# Reshaping a minibinder against a Pseudomonas lipoprotein

Our target is a DUF6279 family lipoprotein from Pseudomonas, or possibly one domain of it. The site is almost entirely helical. It offers hydrophobic side chains such as L22, I26, I98, W159 and F268, along with basic ones such as R14, K131, R155 and R267.

The target sequence: MCLLAVLALAACTRMDLAYRNLDTLIPWSLDDYLDMNREQKAWFEDQLAEHLRWHCQTQLPGYLPWLDRLQSLVAAQNVSDDTLQALTRDAEEATNAIARQITPSAVTLLRNLTDEQVSALREAFAKDIAKRRREQVAPPLAQQIETRAEKMHDRLKPWLGRVSAEQDAAISRWSAQLGNHNAVALENREHWQQALLTALEHRAEPGFESRITQLLQRREALWSEAYRVDRGNSQAAARALTQAVLALTDAGQRQQLTEQLEKLRARFSALRCLKKQ

We start from this 93-residue helical minibinder: SDKYDKLYDFFTKNYDSGTLADFFSFLFDFFGDFDGDYVFTDLIEIIAKKIKKNSPDADPVLDDLEDLVNNGDADDIYIIFFFYGLFMSPLLN

The predicted pose of the binder on its target:
Amino acid sequence: MCLLAVLALAACTRMDLAYRNLDTLIPWSLDDYLDMNREQKAWFEDQLAEHLRWHCQTQLPGYLPWLDRLQSLVAAQNVSDDTLQALTRDAEEATNAIARQITPSAVTLLRNLTDEQVSALREAFAKDIAKRRREQVAPPLAQQIETRAEKMHDRLKPWLGRVSAEQDAAISRWSAQLGNHNAVALENREHWQQALLTALEHRAEPGFESRITQLLQRREALWSEAYRVDRGNSQAAARALTQAVLALTDAGQRQQLTEQLEKLRARFSALRCLKKQ
Amino acid sequence: SDKYDKLYDFFTKNYDSGTLADFFSFLFDFFGDFDGDYVFTDLIEIIAKKIKKNSPDADPVLDDLEDLVNNGDADDIYIIFFFYGLFMSPLLN
């Protein structure tokens, strides 16, 4: 009665909070790159609201089955590489679906940028690359590998409750196997940014929509051979780390993992989309 | 203004302590081809700038975030940030 009404209101409040906050946060972030004028911003906000409603109504429900499969994987402890590849492909499809949905809006926005806005984007990209180079690539490689391992330890610890010495050894091997990943990934990020800027120089010409579609939906066509090898290695190493960490869990760690995944699933299940009036 | 100082302190001091932030950063590292920590730290910096302006008319987003911090639902902030990262990944990666 009163308890049920309170629970229903809490569920509605979470749904409202997710939807409302993204309508503001995304334009705040994007404006650092594009310096949108008043009309562009109003148009973008209308497009964004449509895409967020689409995502909530059509994509969010699929996240629950994915979490269910992740929970089953944790319970199994000894998981196959094929199972991990299937989970990864389905997670990648979530971002691919968003890219497909937003591409027409992105094409319209980008086609109508002024030369001054393209210059602003070029400067924002240059600042982004310089910051990442300074923070992730300039340190000695041994420090990059050590930092990567430390971050992964800290990321796993709340989920496992603790990280064993054997799990730390697996984390260290994973980080060493990624090697010079930070530099290769940054070079690919810069290459993509330059391809976008080049497409923008010709935004009034035929073929612009096709080029943006490639940049957003088929980014692998732009990959260097070095990046293709690095991504394959990084993905295989991540699956091997997942297998090693799970195989090394004790009962307490598996209980912690299960409890954390149930908590995460409950939070996603409580999300409800506002109906359009 | 005390509310906005509280939010500023929360975001600048407590970003990396959340279990959900750690999980979502891991996911972004493998699917977005960028460091997931930058997804969240860049967003935190943008929010912190808005908080520091101390607007007398509170932005609905800042009010919502303050409510989450005060009511112990701070981990739900990271669900919002996760969807931010998903939508921004095609454009910022």

Every structure and binding outcome here is a computed prediction, with no laboratory measurement behind it. Each variant carries replacements in the binder and is compared with the incumbent, the best design so far.

## F34→M + E45→M + F83→K

With F34→M + E45→M + F83→K, predicted binding is sharply reduced. The model cannot place this variant reliably, so we have only the old contacts to go on. The binder's loop residue F34 has no lasting partner, and its E45 just grazes the target's K131. Its F83, in helix 5, nestles among the target's L22, H55, L60, Y63, F268 and L271. Burying a charge there is probably costly, though the replacements cannot be separated.

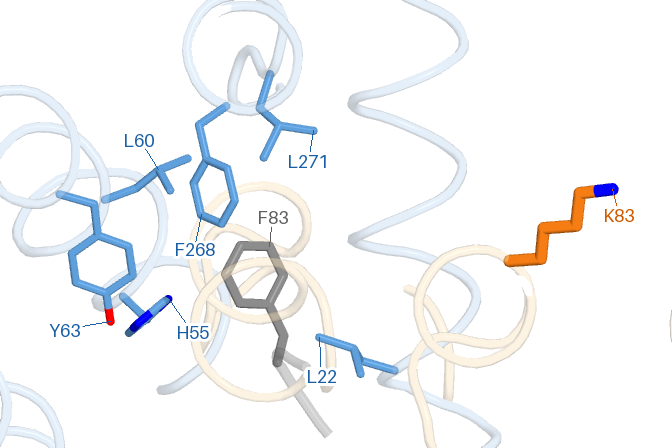
F83→K, overlaid on the earlier design's pose, with the old side chain gray, the new one orange, and target residues including L22, H55 and F268 blue. The close-ups each come from a single predicted structure, whose polar contacts are dashed; the description keeps to bonds found in a majority of the models.

## I80→M

I80→M leaves predicted binding essentially unchanged. In helix 5, isoleucine rests against the target's A18 and N21, and the longer methionine also reaches L22 and L25. Elsewhere, the binder's D76 loses its salt bridge to the target's R14, and the binder's Y38 loses some packing. We keep isoleucine.

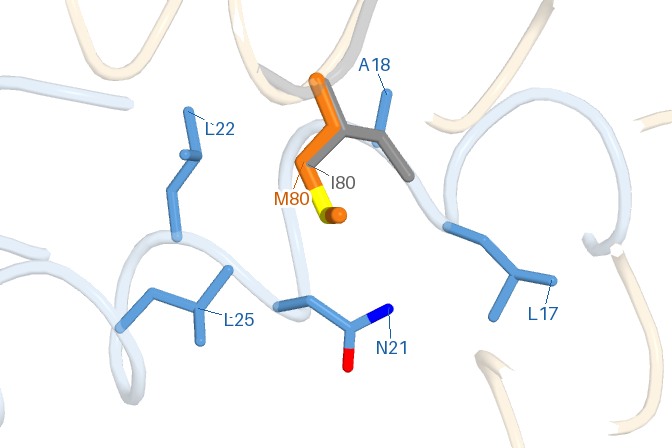
I80→M beside the target's A18, N21, L22 and L25.

## D35→K

D35→K makes no real difference to predicted binding. This loop position trades a hydrogen bond with the target's Q136 for one with H181, while the binder's nearby Y38 lets go of the target's K131 and E135. Since the charge can be reversed, the position seems permissive. The incumbent stays.

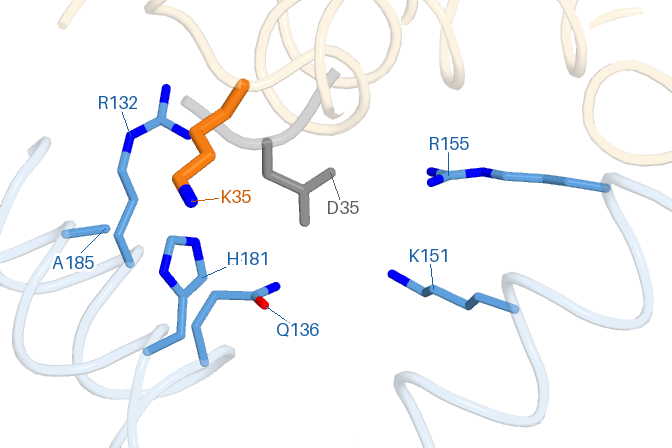
D35→K among target residues including Q136 and H181.

## F87→A

F87→A is predicted to destabilize the complex. The phenylalanine projects from helix 5 into a pocket lined by the target's I26, H51, L52, H55 and I98, whereas alanine only brushes I26. This is a lone replacement, so we can attribute the loss to it, most likely because the pocket is left unfilled. F87 is retained.

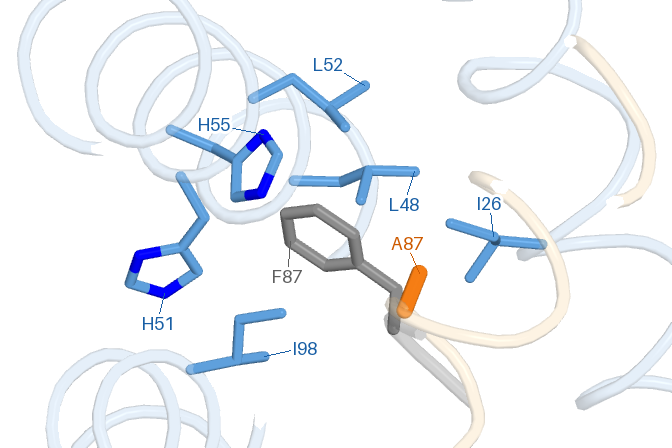
F87→A with the target's I26, H51, L52, H55 and I98.

## F23→I + K50→L + M88→F

Under F23→I + K50→L + M88→F, the modelled interface deteriorates badly. In helix 2, F23 spans the target's L70, W159 and L264, but isoleucine reaches only W159. The binder's T19 also loses its packing and backbone hydrogen bond with that tryptophan. Position 50 still lies against the target's W28, and phenylalanine at 88 adds the target's S29 to I26 and L30. Losing the ring at 23 is a plausible cause, but it is not tested alone. We keep none of these.

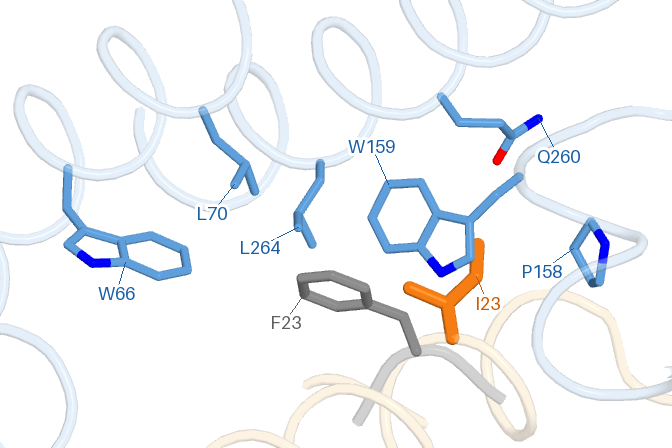
F23→I near the target's L70, W159 and L264.

## F23→A + I46→W + I80→H

The variant F23→A + I46→W + I80→H is far less likely to bind, by the model. No trustworthy pose emerges. Alanine removes the ring at 23, tryptophan adds bulk where helix 3 meets the target's W28 and S29, and histidine brings polarity beside the target's A18 and N21. Any of these could contribute, and the incumbent stands.

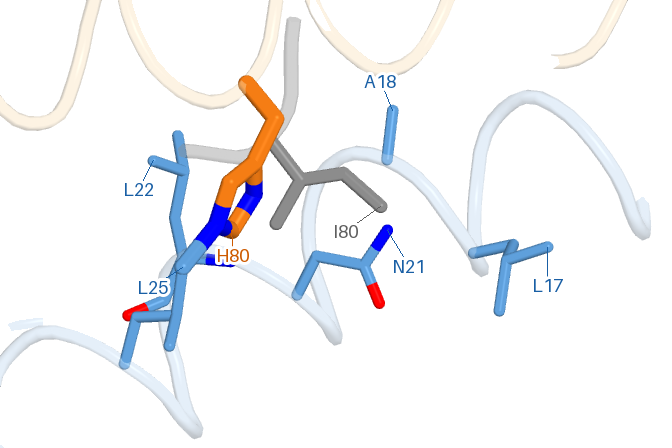
I80→H near the target's A18 and N21.

## L91→M

For L91→M, predicted binding holds about level. Near the end of helix 5, leucine sits against the target's I102, while methionine makes only glancing contact with I102, W192 and L216. Both side chains are hydrophobic and similar in size, which may explain the tolerance. Leucine remains.

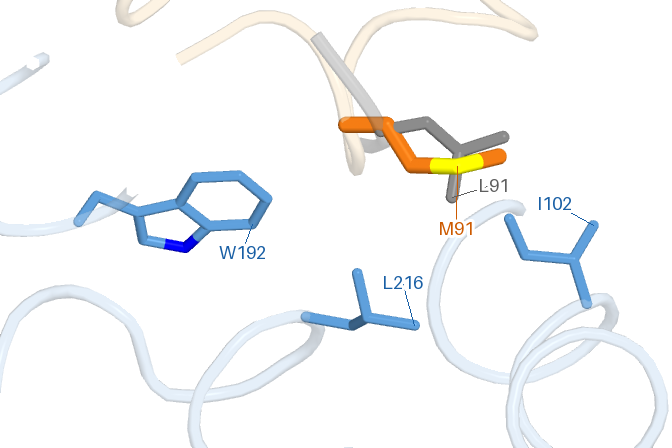
L91→M with the target's I102, W192 and L216.

## L92→F

L92→F is predicted to improve binding. Both side chains pack against the target's Y33, and leucine's backbone hydrogen bond to the target's R189 is absent in this variant. The contacts alone therefore don't explain the gain, although a broader aromatic face may fit better against tyrosine. This becomes the incumbent.

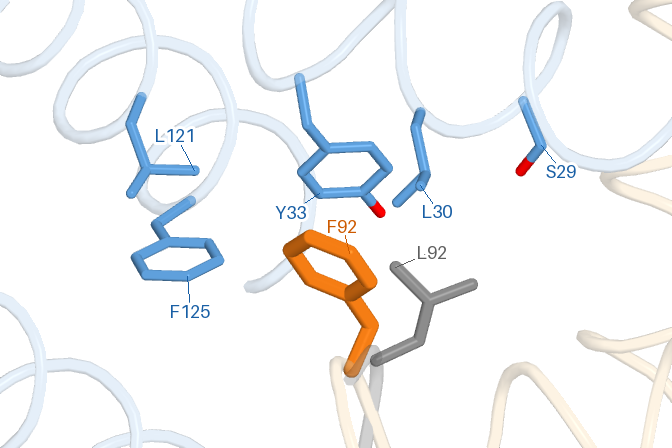
L92→F beside the target's L30, Y33 and F125.

## D16→K + D22→Q + Y84→H

With D16→K + D22→Q + Y84→H, the modelled interface improves. Position 16, in helix 1, has no persistent target partner before or after. In helix 2, aspartate at 22 meets only the target's R155, while glutamine also lies against D154 and P158. A neutral amide may be more comfortable beside that acidic D154.

In helix 5, histidine at 84 packs less against the target's S29 than tyrosine does, but preserves the hydrogen bond to it and the packing on L25 and I26. The binder's D73 also gains a salt bridge to the target's R14. We cannot apportion the credit, and all three replacements join F92 in the new incumbent.

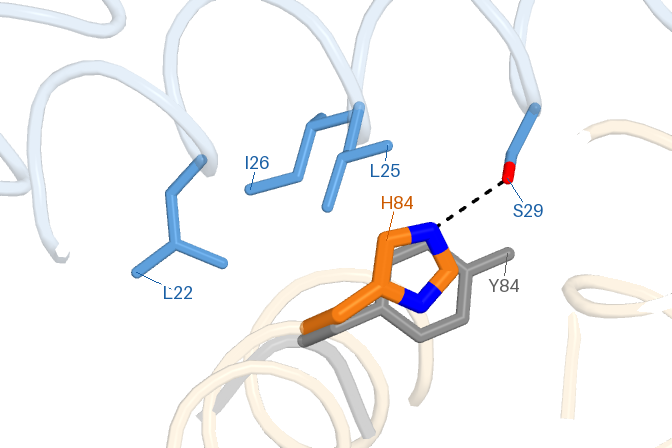
Y84→H with the target's L25, I26 and S29.

## T19→I + Y38→E + I46→K

Predicted binding is reduced by T19→I + Y38→E + I46→K. Isoleucine at 19 keeps threonine's contacts with the target's P158, W159 and Q260. In helix 3, Y38 packs against the target's R132, E135 and Q136 and hydrogen-bonds to the latter two. Glutamate trades this for a salt bridge to R132, placing its charge close to the like-charged E135. Lysine at 46 maintains its packing and pairs with the target's D32. The new salt bridges may not repay the loss of tyrosine, and the variant is set aside.

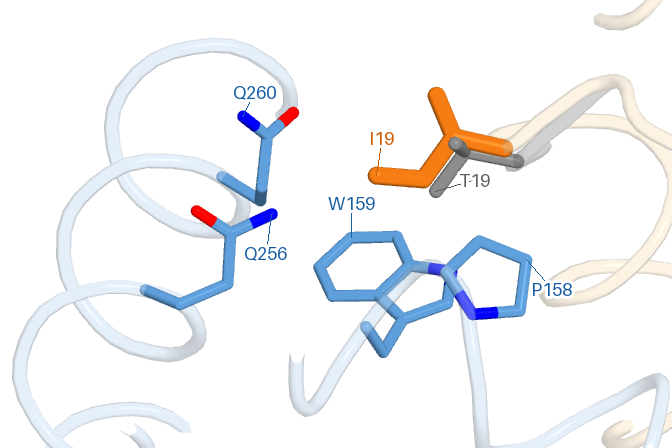
T19→I near the target's P158, W159 and Q260.

## D29→I + F83→L + P90→V

D29→I + F83→L + P90→V is predicted to impair binding. Position 29, in helix 2, gives up its salt bridge to the target's R155 for faint contact with M152 and A238. Leucine at 83 retains the target's Y19 and L22 but no longer reaches H55, L60, F268 or L271. Valine at 90, in helix 5, adds the target's T95 and I98 to proline's A99 and I102, while the binder's F87 slips off the target's H51. The losses at 29 and 83 are both reasonable suspects. The incumbent is unchanged.

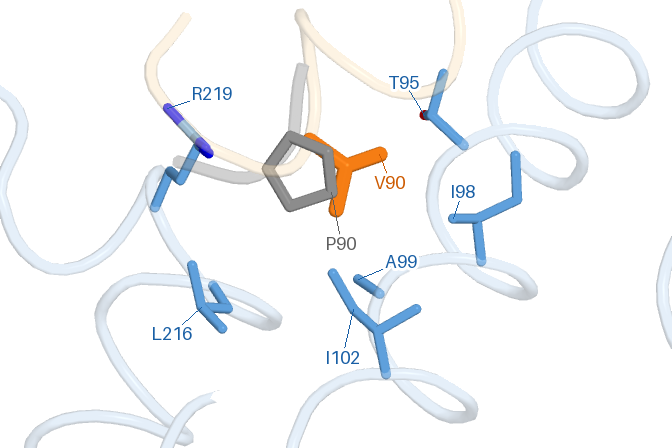
P90→V with the target's T95, I98, A99 and I102.

## Y38→W + I80→V + F83→W

Y38→W + I80→V + F83→W is predicted to destabilize the complex severely. Tryptophan at 38 packs against the target's K131, R132 and E135 but lacks tyrosine's hydrogen bonds. The shorter valine at 80 loses the target's N21. Tryptophan at 83, despite its size, loses the target's H55 and F268, which suggests that shape matters there as well as hydrophobicity. No single replacement can be blamed, and none is kept.

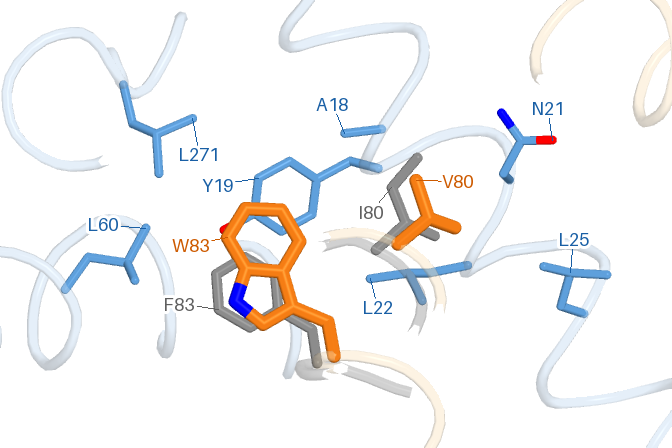
F83→W and I80→V among the target's A18, Y19, N21, L22, L60 and L271.

## F24→H + D42→E + D75→F

For F24→H + D42→E + D75→F, predicted binding falls steeply. In helix 2, F24 rests on the target's L264 and F268, while the more polar histidine finds no stable partner. In helix 3, D42 forms salt bridges with the target's K131 and R132, but glutamate loses them and lies near the target's acidic D128. Phenylalanine at 75, in helix 5, does extend a marginal contact with the target's R267 into packing on K263, L264 and R267. Apparently that cannot compensate, and we stay with the incumbent.

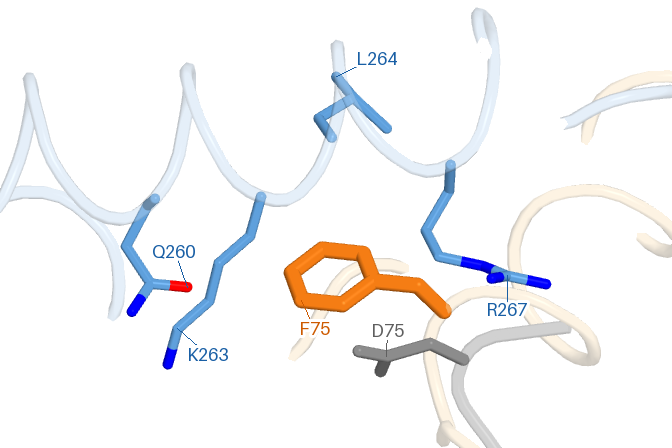
D75→F beside the target's K263, L264 and R267.

## L65→R

L65→R on its own is predicted to impair binding greatly. This helix 4 leucine makes no sustained target contact, while arginine reaches the target's N21. Elsewhere, the binder's Y38 loses a hydrogen bond to the target's Q136, and salt bridges form with the target's R267. These shifts don't account for so large a drop. Perhaps leucine supports the binder's own fold, or arginine is unwelcome near the target's basic R14 and R20. We keep leucine.

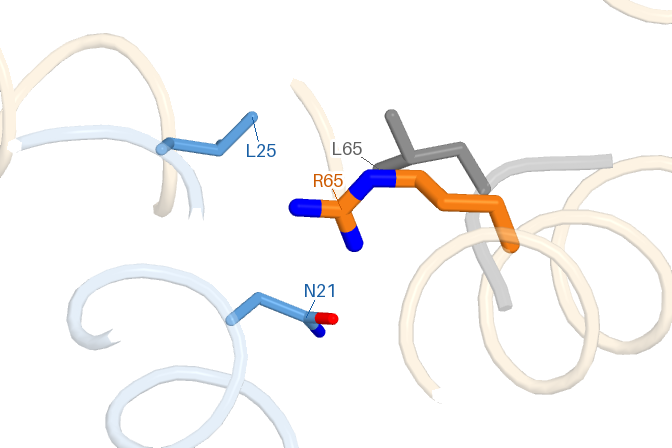
L65→R near the target's N21 and L25.

## G36→A + Y38→S + P90→V

With G36→A + Y38→S + P90→V, the design is less likely to bind, by the model. In helix 3, alanine at 36 adds just a light touch on the target's R155. Serine at 38 forfeits tyrosine's hydrogen bonds and only skims the target's R132 and Q136. Valine at 90 again broadens its packing, and again the binder's F87 loses the target's H51, hinting at a shift in helix 5. The effects remain entangled, and the incumbent holds.

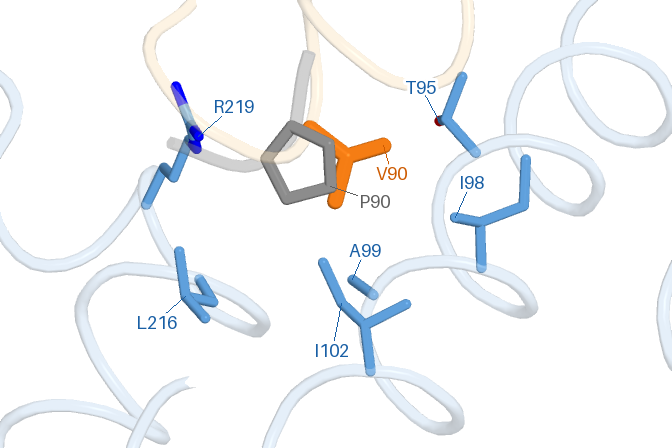
P90→V among the target's T95, I98, A99, I102 and R219.

## The resulting design

The best design overall carries D16→K + D22→Q + Y84→H + L92→F. Its predicted binding is much improved over the start, and its interface is modelled with confidence. In this complex, the binder's F92 lies against the target's L30, Y33 and F125, with the backbone hydrogen bond to R189 present.

Its sequence: SDKYDKLYDFFTKNYKSGTLAQFFSFLFDFFGDFDGDYVFTDLIEIIAKKIKKNSPDADPVLDDLEDLVNNGDADDIYIIFFFHGLFMSPLFN

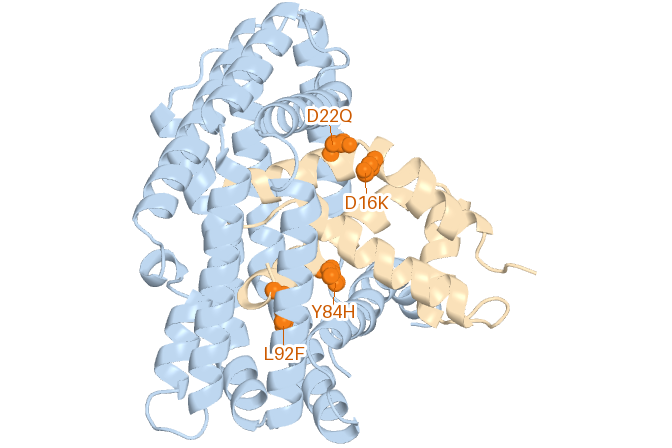
The whole final complex, with the target pale blue, the binder pale orange, and side chains that differ from the start as orange spheres.

## What this target wants

The predictions favor phenylalanines seated in the target's hydrophobic patches. The clearest evidence is for the binder's F87, in the pocket around the target's I26, H51 and I98, and its F92, against the target's Y33, since each was tested alone. The binder's F83, F23 and F24 also appear to carry the interface, though they were replaced only in combinations.

At the polar parts of the site, the predictions favor tyrosine at binder position 38, which both packs and hydrogen-bonds, and aspartates at 29 and 42, facing the target's R155, K131 and R132. Binder residues K16, Q22 and H84 are favored as a set. There is some latitude for lysine at 35 and methionine at 80 or 91.

By the model, we should avoid emptying the pocket at binder position 87 or putting arginine at 65. We should also be wary of changing the size or polarity of the other aromatic anchors, and of placing acidic groups beside the target's own. An added contact does not by itself mean better predicted binding.